# A nanobody against an Lrp/AsnC family regulator

A proline sits in the loop that joins a helix to a strand in the target, an Lrp/AsnC family transcriptional regulator from Actinomadura. That helix, loop and strand form the site for a nanobody binder. Every structure and every change in binding described here comes from computation, and none has been measured.

Target sequence: MDGTDLAILAALVDDGRMTNAALAARVGIAESTCAYRVRALRDSGVITRITARLDLGVLGHPINAIIKVRLGSHSRDHVRTLYDRLVDVPGALTVLHVGGDDDFLLHVAVAGPQELRDLILEHVTVHPVVRQTETQLVFEVRDGRGVLTR

Starting nanobody: QVQLVESGGGLVQAGGSLRLSCAASGFTFSLNVMGWYRQAPGKEREFVAAISSSGGSTYYADSVKGRFTISRDNAKNTVYLQMNSLKPEDTAVYYCAVKAGYSSSSFNFNTYWGQGTQVTVSS

This is the structural model for those sequences.
Amino acid sequence: MDGTDLAILAALVDDGRMTNAALAARVGIAESTCAYRVRALRDSGVITRITARLDLGVLGHPINAIIKVRLGSHSRDHVRTLYDRLVDVPGALTVLHVGGDDDFLLHVAVAGPQELRDLILEHVTVHPVVRQTETQLVFEVRDGRGVLTR
Amino acid sequence: QVQLVESGGGLVQAGGSLRLSCAASGFTFSLNVMGWYRQAPGKEREFVAAISSSGGSTYYADSVKGRFTISRDNAKNTVYLQMNSLKPEDTAVYYCAVKAGYSSSSFNFNTYWGQGTQVTVSS
Repeated sequence: MDGTDLAILAALVDDGRMTNAALAARVGIAESTCAYRVRALRDSGVITRITARLDLGVLGHPINAIIKVRLGSHSRDHVRTLYDRLVDVPGALTVLHVGGDDDFLLHVAVAGPQELRDLILEHVTVHPVVRQTETQLVFEVRDGRGVLTR
Repeated sequence: QVQLVESGGGLVQAGGSLRLSCAASGFTFSLNVMGWYRQAPGKEREFVAAISSSGGSTYYADSVKGRFTISRDNAKNTVYLQMNSLKPEDTAVYYCAVKAGYSSSSFNFNTYWGQGTQVTVSS
């Protein structure tokens, strides 16, 4: 992975639909070289996938929250199973398996306060290994700068 | 103050049945999951069964599936454990556990424990 590949990746993070021609022009290389490098980055798995980002508020899910999940002291045998189930929770955007006082952080988007409570009750606290949950409303979410230099 | 009152424990012969009850009171916020754990002498407390607030979802430890049935009465905030085909290995103190709100937020839940009731299964 060289500086040219990193520049290609940075451009694609900003616009995943850039054509090879536009990408080559932006990075300053021949179009055929750019096409080869993009294919190599996809084939190697460095580019995992290209997807759409959605306005979840327009889709009826304007409320963001972080649900902090703490497990019981002897529940570690079920951590992998719980992780797999949490990723399937309706409205789940991201599930983080973390260290410290909590075991998981679950970022969700829901329609409103009632739906948030129902999600927690029906999909999180129902699991026997879950000892405690604590929820924080998220007022704004923004993408960070990321790891690629510009 | 969350209070849990367990009843129904006792001595029973192998193959017999017992029904445990646990009534929850003193909570400010809604109850969610209600359930049962057990602890045999010298062992860690282990999960037995749980039931969701709606009653639509039930969960059982593999060691009790098909023999134990959990149910709840939401009008009385009471959870029941019907234990059939009891084995000496089921001998333990059985603890009622509930998950309930612990602050003014409807989104924070904690687990509260009863004092336990002894179940002894003789061979």

Numbering runs sequentially along each chain, without an antibody scheme. At the start, the binder's CDR3 lies along the target's strand, Arg131 to Thr135, and sets Phe107 and Phe109 against the helix. The binder's framework meets the target's loop proline, Pro128.

## Tyr102→Pro + Asn108→Phe

This mutant is predicted to weaken binding. In the starting design, the binder's Tyr102 only grazes target residues Gln132 to Glu134, while its Asn108 rests on Glu134 and hydrogen-bonds to the Thr135 backbone. The mutant cannot be placed on the target with confidence. Phenylalanine lacks the amide of asparagine and proline restricts the loop, so either could be responsible.

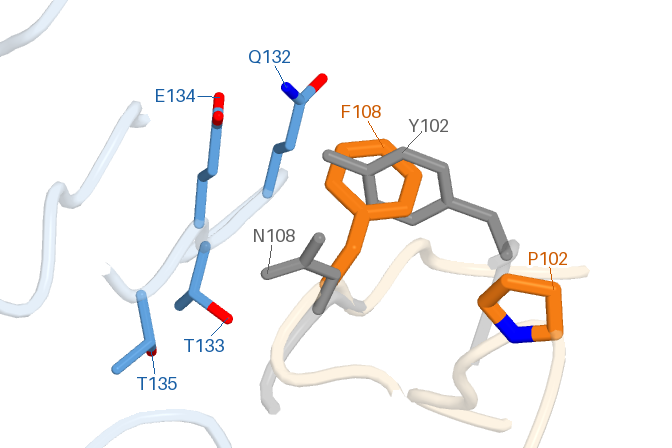
Tyr102→Pro + Asn108→Phe beside target residues Gln132 to Thr135, with old side chains gray, new ones orange and the target blue. In every panel, a dashed line is a polar contact in that particular model; some don't hold up in repeat predictions, and the text doesn't count them.

## Lys99→Tyr

Computed binding goes down. The binder's Lys99, in CDR3, hydrogen-bonds to the backbone of the target's Thr125, His127 and Val130. A lysine ammonium group suits a loop lined with carbonyl oxygens. A rigid, uncharged tyrosine probably cannot serve them in the same way, and no reliable pose emerges.

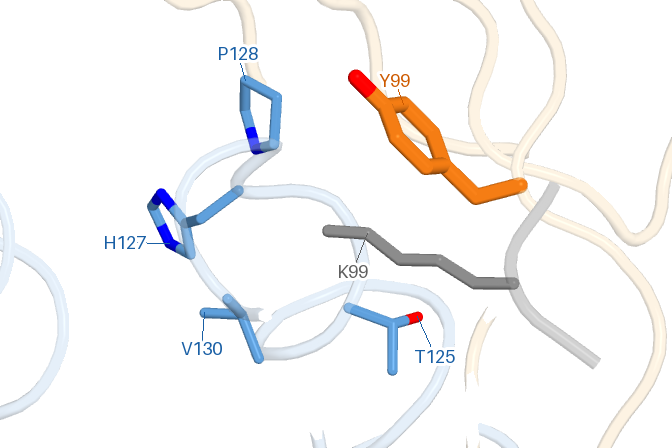
Lys99→Tyr with the target's Thr125, His127, Pro128 and Val130.

## Val33→Ala + Phe109→Ile

Together these mutations are predicted to impair binding. The binder's Val33, in CDR1, touches the target's Val126, and its Phe109 covers Ile120, Leu121 and Thr125 while pairing backbones with Thr133. Both replacements are smaller and may leave hydrophobic surface uncovered, but the pose is uncertain and their effects cannot be separated.

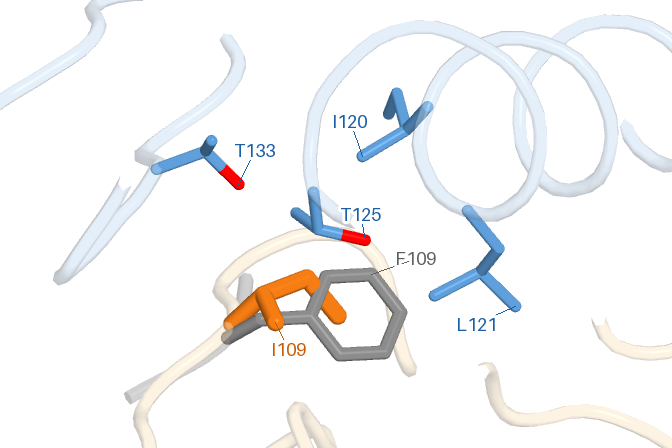
Phe109→Ile near the target's Ile120, Leu121, Thr125 and Thr133.

## Asn32→Lys + Lys99→Arg

The pair is predicted to weaken binding. In the starting design, Asn32 of CDR1 lies against the target's Leu121 and hydrogen-bonds to Thr125, which the binder's Lys99 also contacts. Arginine keeps the charge at position 99 but has a broader tip, and lysine adds length and charge at 32. Either might disturb the fit, and the resulting placement is unreliable.

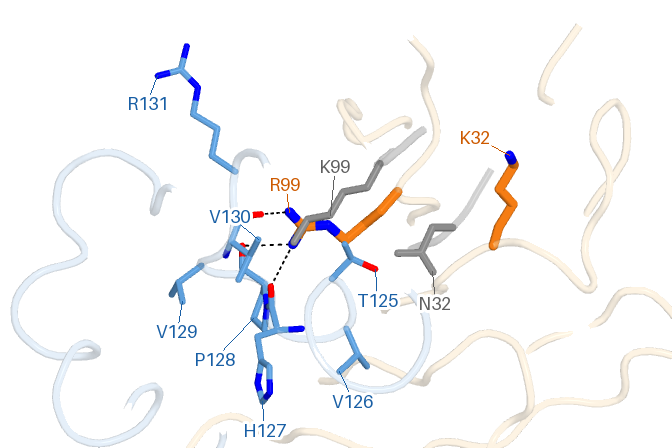
Asn32→Lys + Lys99→Arg along target residues Thr125 to Arg131.

## Lys99→Met + Asn108→Thr

Here computed binding goes down. At binder position 99, methionine resembles lysine in shape but cannot donate hydrogen bonds to the target's loop. At 108, threonine may be too short to reach the target's Thr135 backbone. Without a dependable pose, both explanations remain inferences.

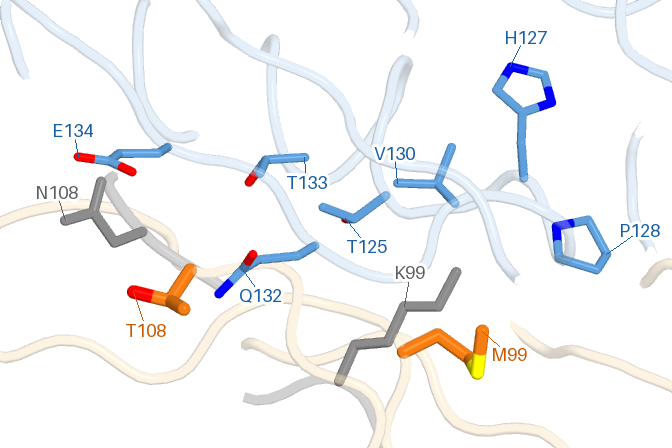
Lys99→Met + Asn108→Thr laid onto the earlier pose, near the target's Thr125, His127, Val130 and Glu134.

## Asn108→Ile

On its own, this mutation is predicted to impair binding. Isoleucine removes the binder's means of making a side-chain hydrogen bond to the target's Thr135 backbone and puts a nonpolar group where asparagine met Glu134. The pose becomes uncertain. Along with the phenylalanine and threonine mutants, this suggests that the amide matters.

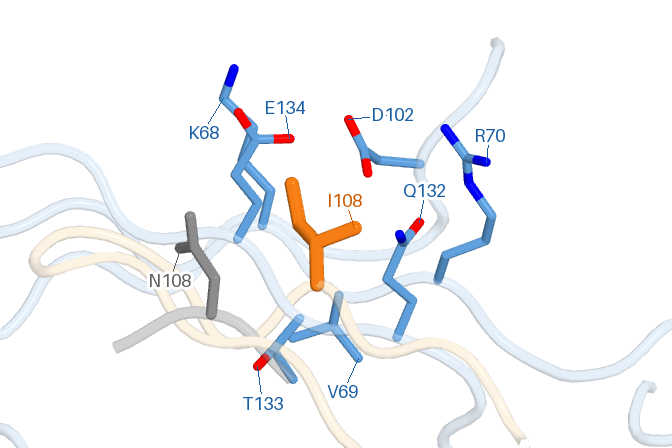
Asn108→Ile laid onto the earlier pose, with the target's Lys68, Arg70 and Gln132 to Glu134.

## Tyr102→Asp

Computed binding is about the same. The binder's tyrosine only brushes the target's strand, and aspartate makes no lasting contact, so little seems to be at stake in this pose. Elsewhere, the binder's Tyr37 loses its hydrogen bond to the target's Pro128 backbone. The starting design remains the best design so far.

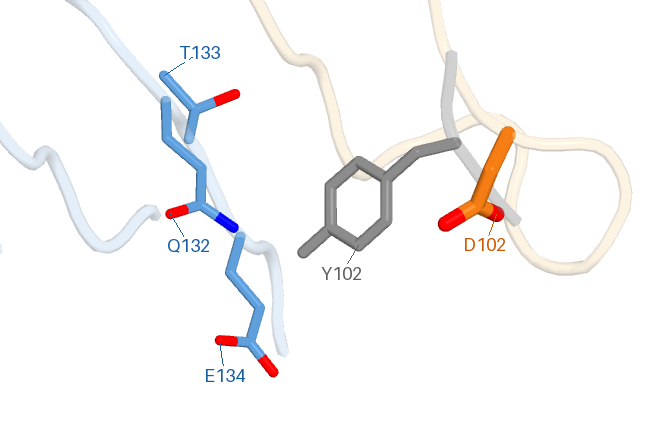
Tyr102→Asp beside the target's Gln132, Thr133 and Glu134.

## Tyr102→Leu

This mutation is predicted to leave binding essentially unchanged. Leucine, like aspartate, finds no consistent partner on the target, which suggests that the position is tolerant in this pose. A hydrogen bond appears between the binder's Ser53 and the target's Glu122, without evident benefit, and the mutation is set aside.

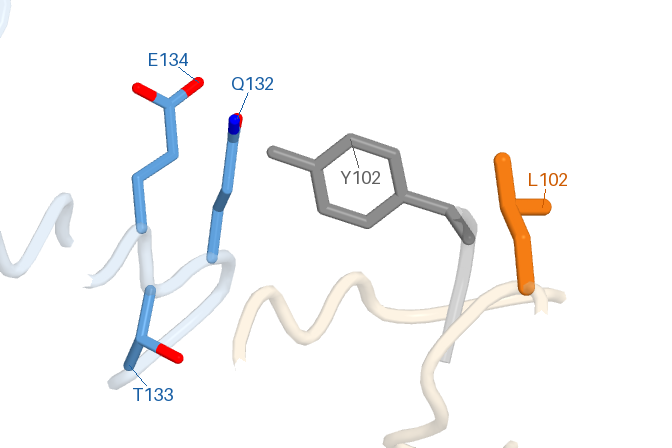
Tyr102→Leu next to target residues Gln132 to Glu134.

## Lys99→Gly

Removing the side chain is predicted to weaken binding. Glycine offers nothing to the target's loop carbonyls, and the model no longer settles on a pose. Since tyrosine also lowers computed binding, excess bulk cannot be the whole explanation. The reach and charged tip of the binder's lysine probably both count.

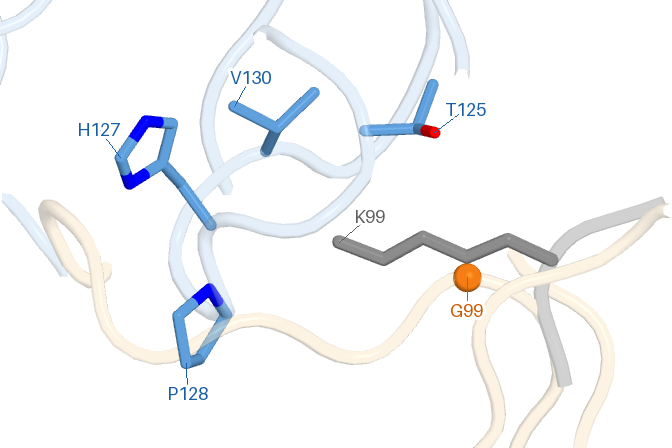
Lys99→Gly laid onto the earlier pose, by the target's Thr125, His127, Pro128 and Val130.

## Tyr59→Arg

The mutation is predicted to strengthen binding. In CDR2, Tyr59 rests on the target's Val126, whereas arginine forms a salt bridge with Glu122 on the helix. This pairing of charges plausibly drives the gain, although the whole pose also shifts.

The binder's Tyr37 moves its hydrogen bond from the target's Pro128 backbone to that of Val126, and its framework Glu44 meets the target's His78. The binder's Phe47 leaves Pro128, and its Lys99 releases the His127 backbone. This mutant becomes the best design so far, and Arg59 is carried forward.

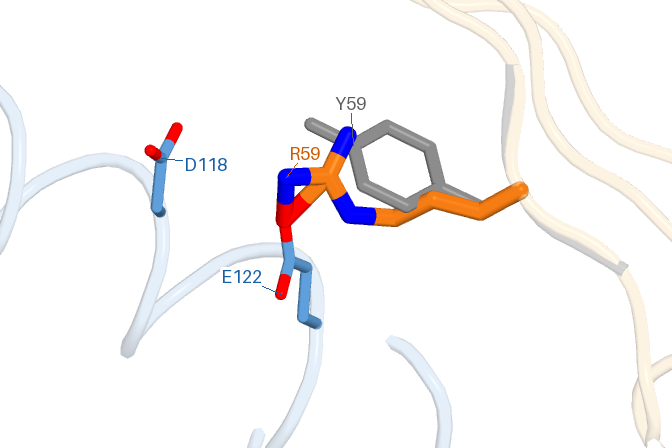
Tyr59→Arg with the target's Asp118 and Glu122, the old binder laid onto the new pose.

## Ser52→Tyr + Tyr102→Ser

Computed binding goes up. Ser52 of CDR2 has no regular contact, but tyrosine spreads its ring over the target's Leu121 and Glu122. The binder's Val33 also reaches Leu121, and its Ser104 backbone bonds to the target's Arg117.

In the shifted pose, the binder's Tyr102 lies on the target's Gln132 and hydrogen-bonds to the Thr133 backbone. Serine gives up these contacts, and the bond from the binder's Asn110 to Gln132 disappears too. The added helix packing may outweigh the losses, but this mutant alone cannot assign credit. Both mutations enter the best design so far.

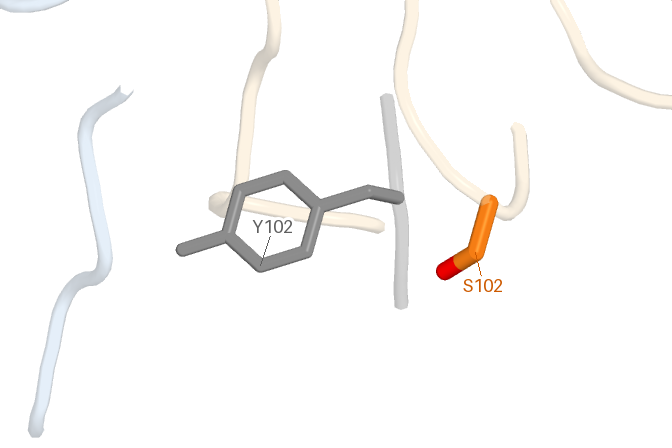
Tyr102→Ser, the old binder laid onto the new pose, with no target residue near enough to draw.

## Ser104→Tyr + Phe109→Met

This combination is predicted to weaken binding greatly. In the best design so far, the binder's Ser104 contacts the target's Arg117 through its backbone, and its Phe109 covers Ile120 and Leu121. Tyrosine could crowd CDR3, or flexible methionine could be a poor substitute for a flat ring. The pose is too uncertain to tell.

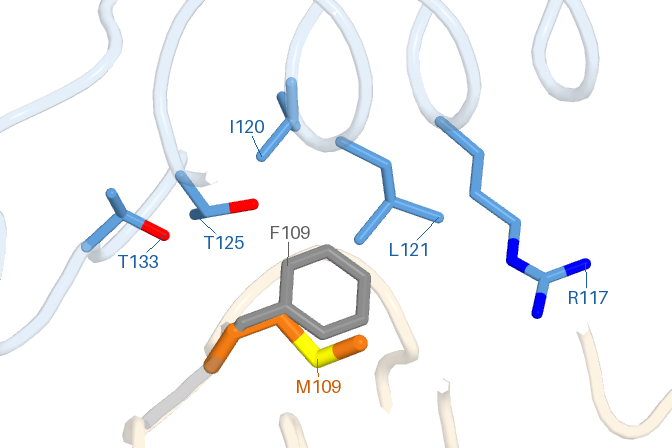
Phe109→Met among the target's Arg117, Ile120, Leu121, Thr125 and Thr133.

## Phe107→Tyr + Phe109→Pro

Computed binding goes down sharply. The binder's Phe107 nestles among the target's Pro113, Leu116, Arg117, Ile120 and Thr135, where an added hydroxyl may be hard to accommodate. Proline at 109 removes both the aromatic ring and the backbone NH available for pairing with the target's Thr133. No trustworthy pose remains, and either mutation could contribute.

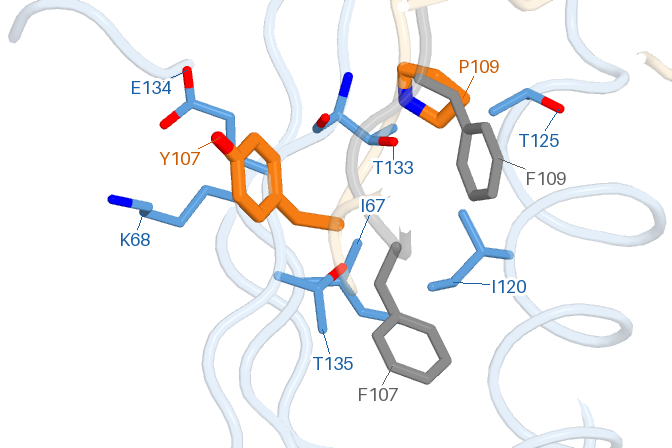
Phe107→Tyr + Phe109→Pro laid onto the earlier pose, near the target's Ile120 and Thr133 to Thr135.

## Tyr52→Met + Phe109→Gln

These mutations are predicted to impair binding severely. They take away the binder rings that flank the target's Leu121, and polar glutamine seems ill suited to the surface of Ile120 and Leu121. The model cannot position the mutant reliably. Every replacement of Phe109 accompanies a predicted loss, though always with a second mutation.

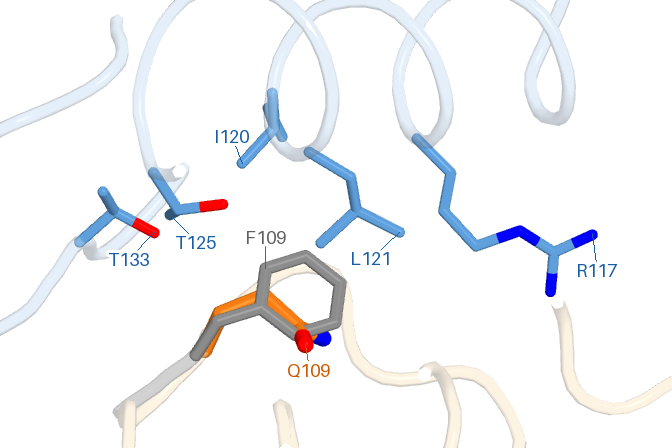
Phe109→Gln facing the target's Arg117, Ile120, Leu121, Thr125 and Thr133.

## Thr111→Met

For this mutant, computed binding goes down. Methionine in CDR3 keeps the backbone pairing with the target's Arg131 and packs against that residue, but loses threonine's hydrogen bond to the Val130 backbone. The binder's Lys99 also rearranges, trading the target's Thr125 backbone for the Thr125 side chain and the Leu121 backbone. The hydroxyl appears to be worth more than the added packing.

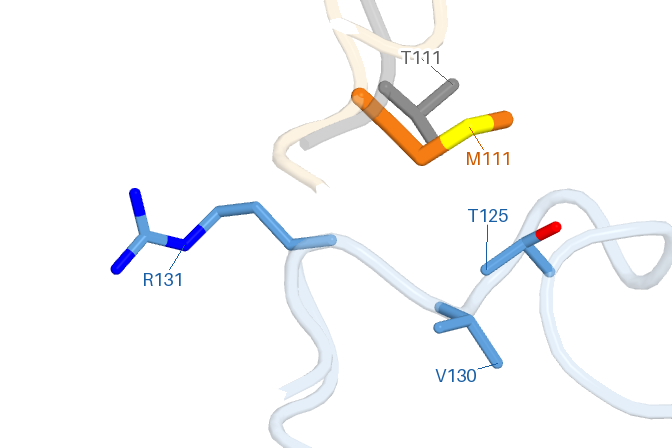
Thr111→Met with the target's Thr125, Val130 and Arg131.

## Phe107→His

Histidine is predicted to weaken binding. It retains contact with the target's Leu116, Arg117, Ile120 and Thr135, and replaces packing on Pro113 with a hydrogen bond to its backbone. The binder's Ser104 loses its bond to Arg117. A smaller, more polar ring probably fills this largely hydrophobic pocket less well, despite the new bond.

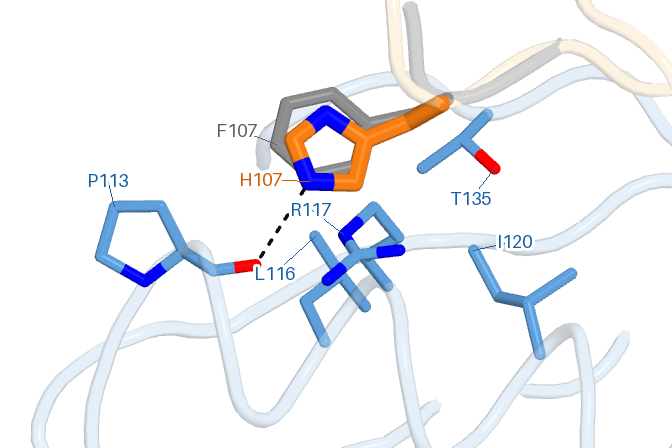
Phe107→His amid the target's Pro113, Leu116, Arg117, Ile120 and Thr135.

## Ser102→Tyr

Restoring tyrosine is predicted to improve binding. Where the binder's serine has no stable contact, the ring again rests on the target's Gln132 and hydrogen-bonds to the Thr133 backbone. The binder's Asn110 regains its bond to Gln132, while its Ser104 lets go of Arg117. The mutation is kept.

Position 102 thus seems tolerant in the starting pose but useful in the shifted one. The comparison also isolates Tyr52 as the source of the earlier predicted gain, since it is now the only difference from the Tyr59→Arg mutant.

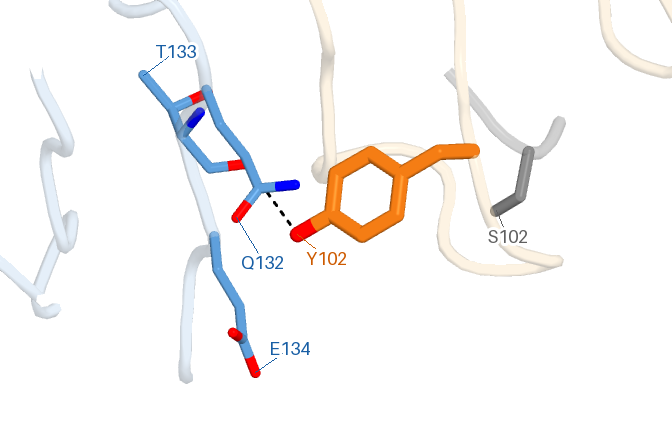
Ser102→Tyr beside target residues Gln132 to Glu134, the old binder laid onto the new pose.

## What the target asks of a binder

The best design overall carries Ser52→Tyr + Tyr59→Arg. It is predicted to bind far more strongly than the starting nanobody, and its interface is modelled with confidence.

Final nanobody: QVQLVESGGGLVQAGGSLRLSCAASGFTFSLNVMGWYRQAPGKEREFVAAIYSSGGSTRYADSVKGRFTISRDNAKNTVYLQMNSLKPEDTAVYYCAVKAGYSSSSFNFNTYWGQGTQVTVSS

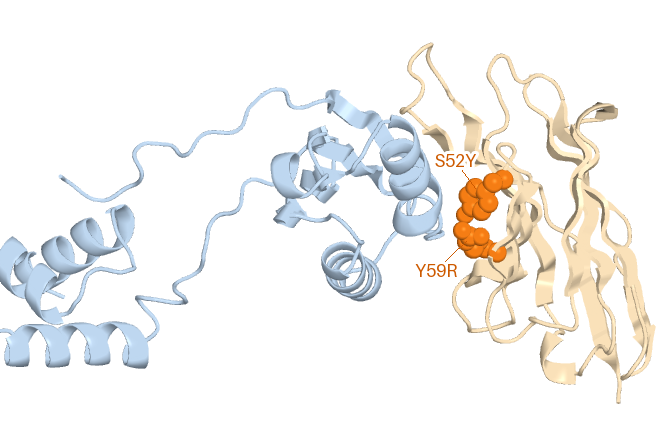
The whole final complex, with the target pale blue, the binder pale orange and side chains that differ from the start as orange spheres.

On the target's helix, the predictions favor aromatic cover and a complementary charge. The binder's Phe107 fills the pocket around Leu116 and Ile120, its Phe109 and Tyr52 flank Leu121, and its Arg59 pairs with Glu122. Support for Phe109 comes only from double mutants.

Along the target's loop and strand, they favor side chains that hydrogen-bond to backbone: the binder's Lys99 to Thr125, Thr111 to Val130, Asn108 to Thr135 and, in the shifted pose, Tyr102 to Thr133. They argue against exchanging these polar groups for nonpolar bulk, shrinking the aromatic residues or making them more polar, and disrupting the backbone pairing between CDR3 and the target's strand.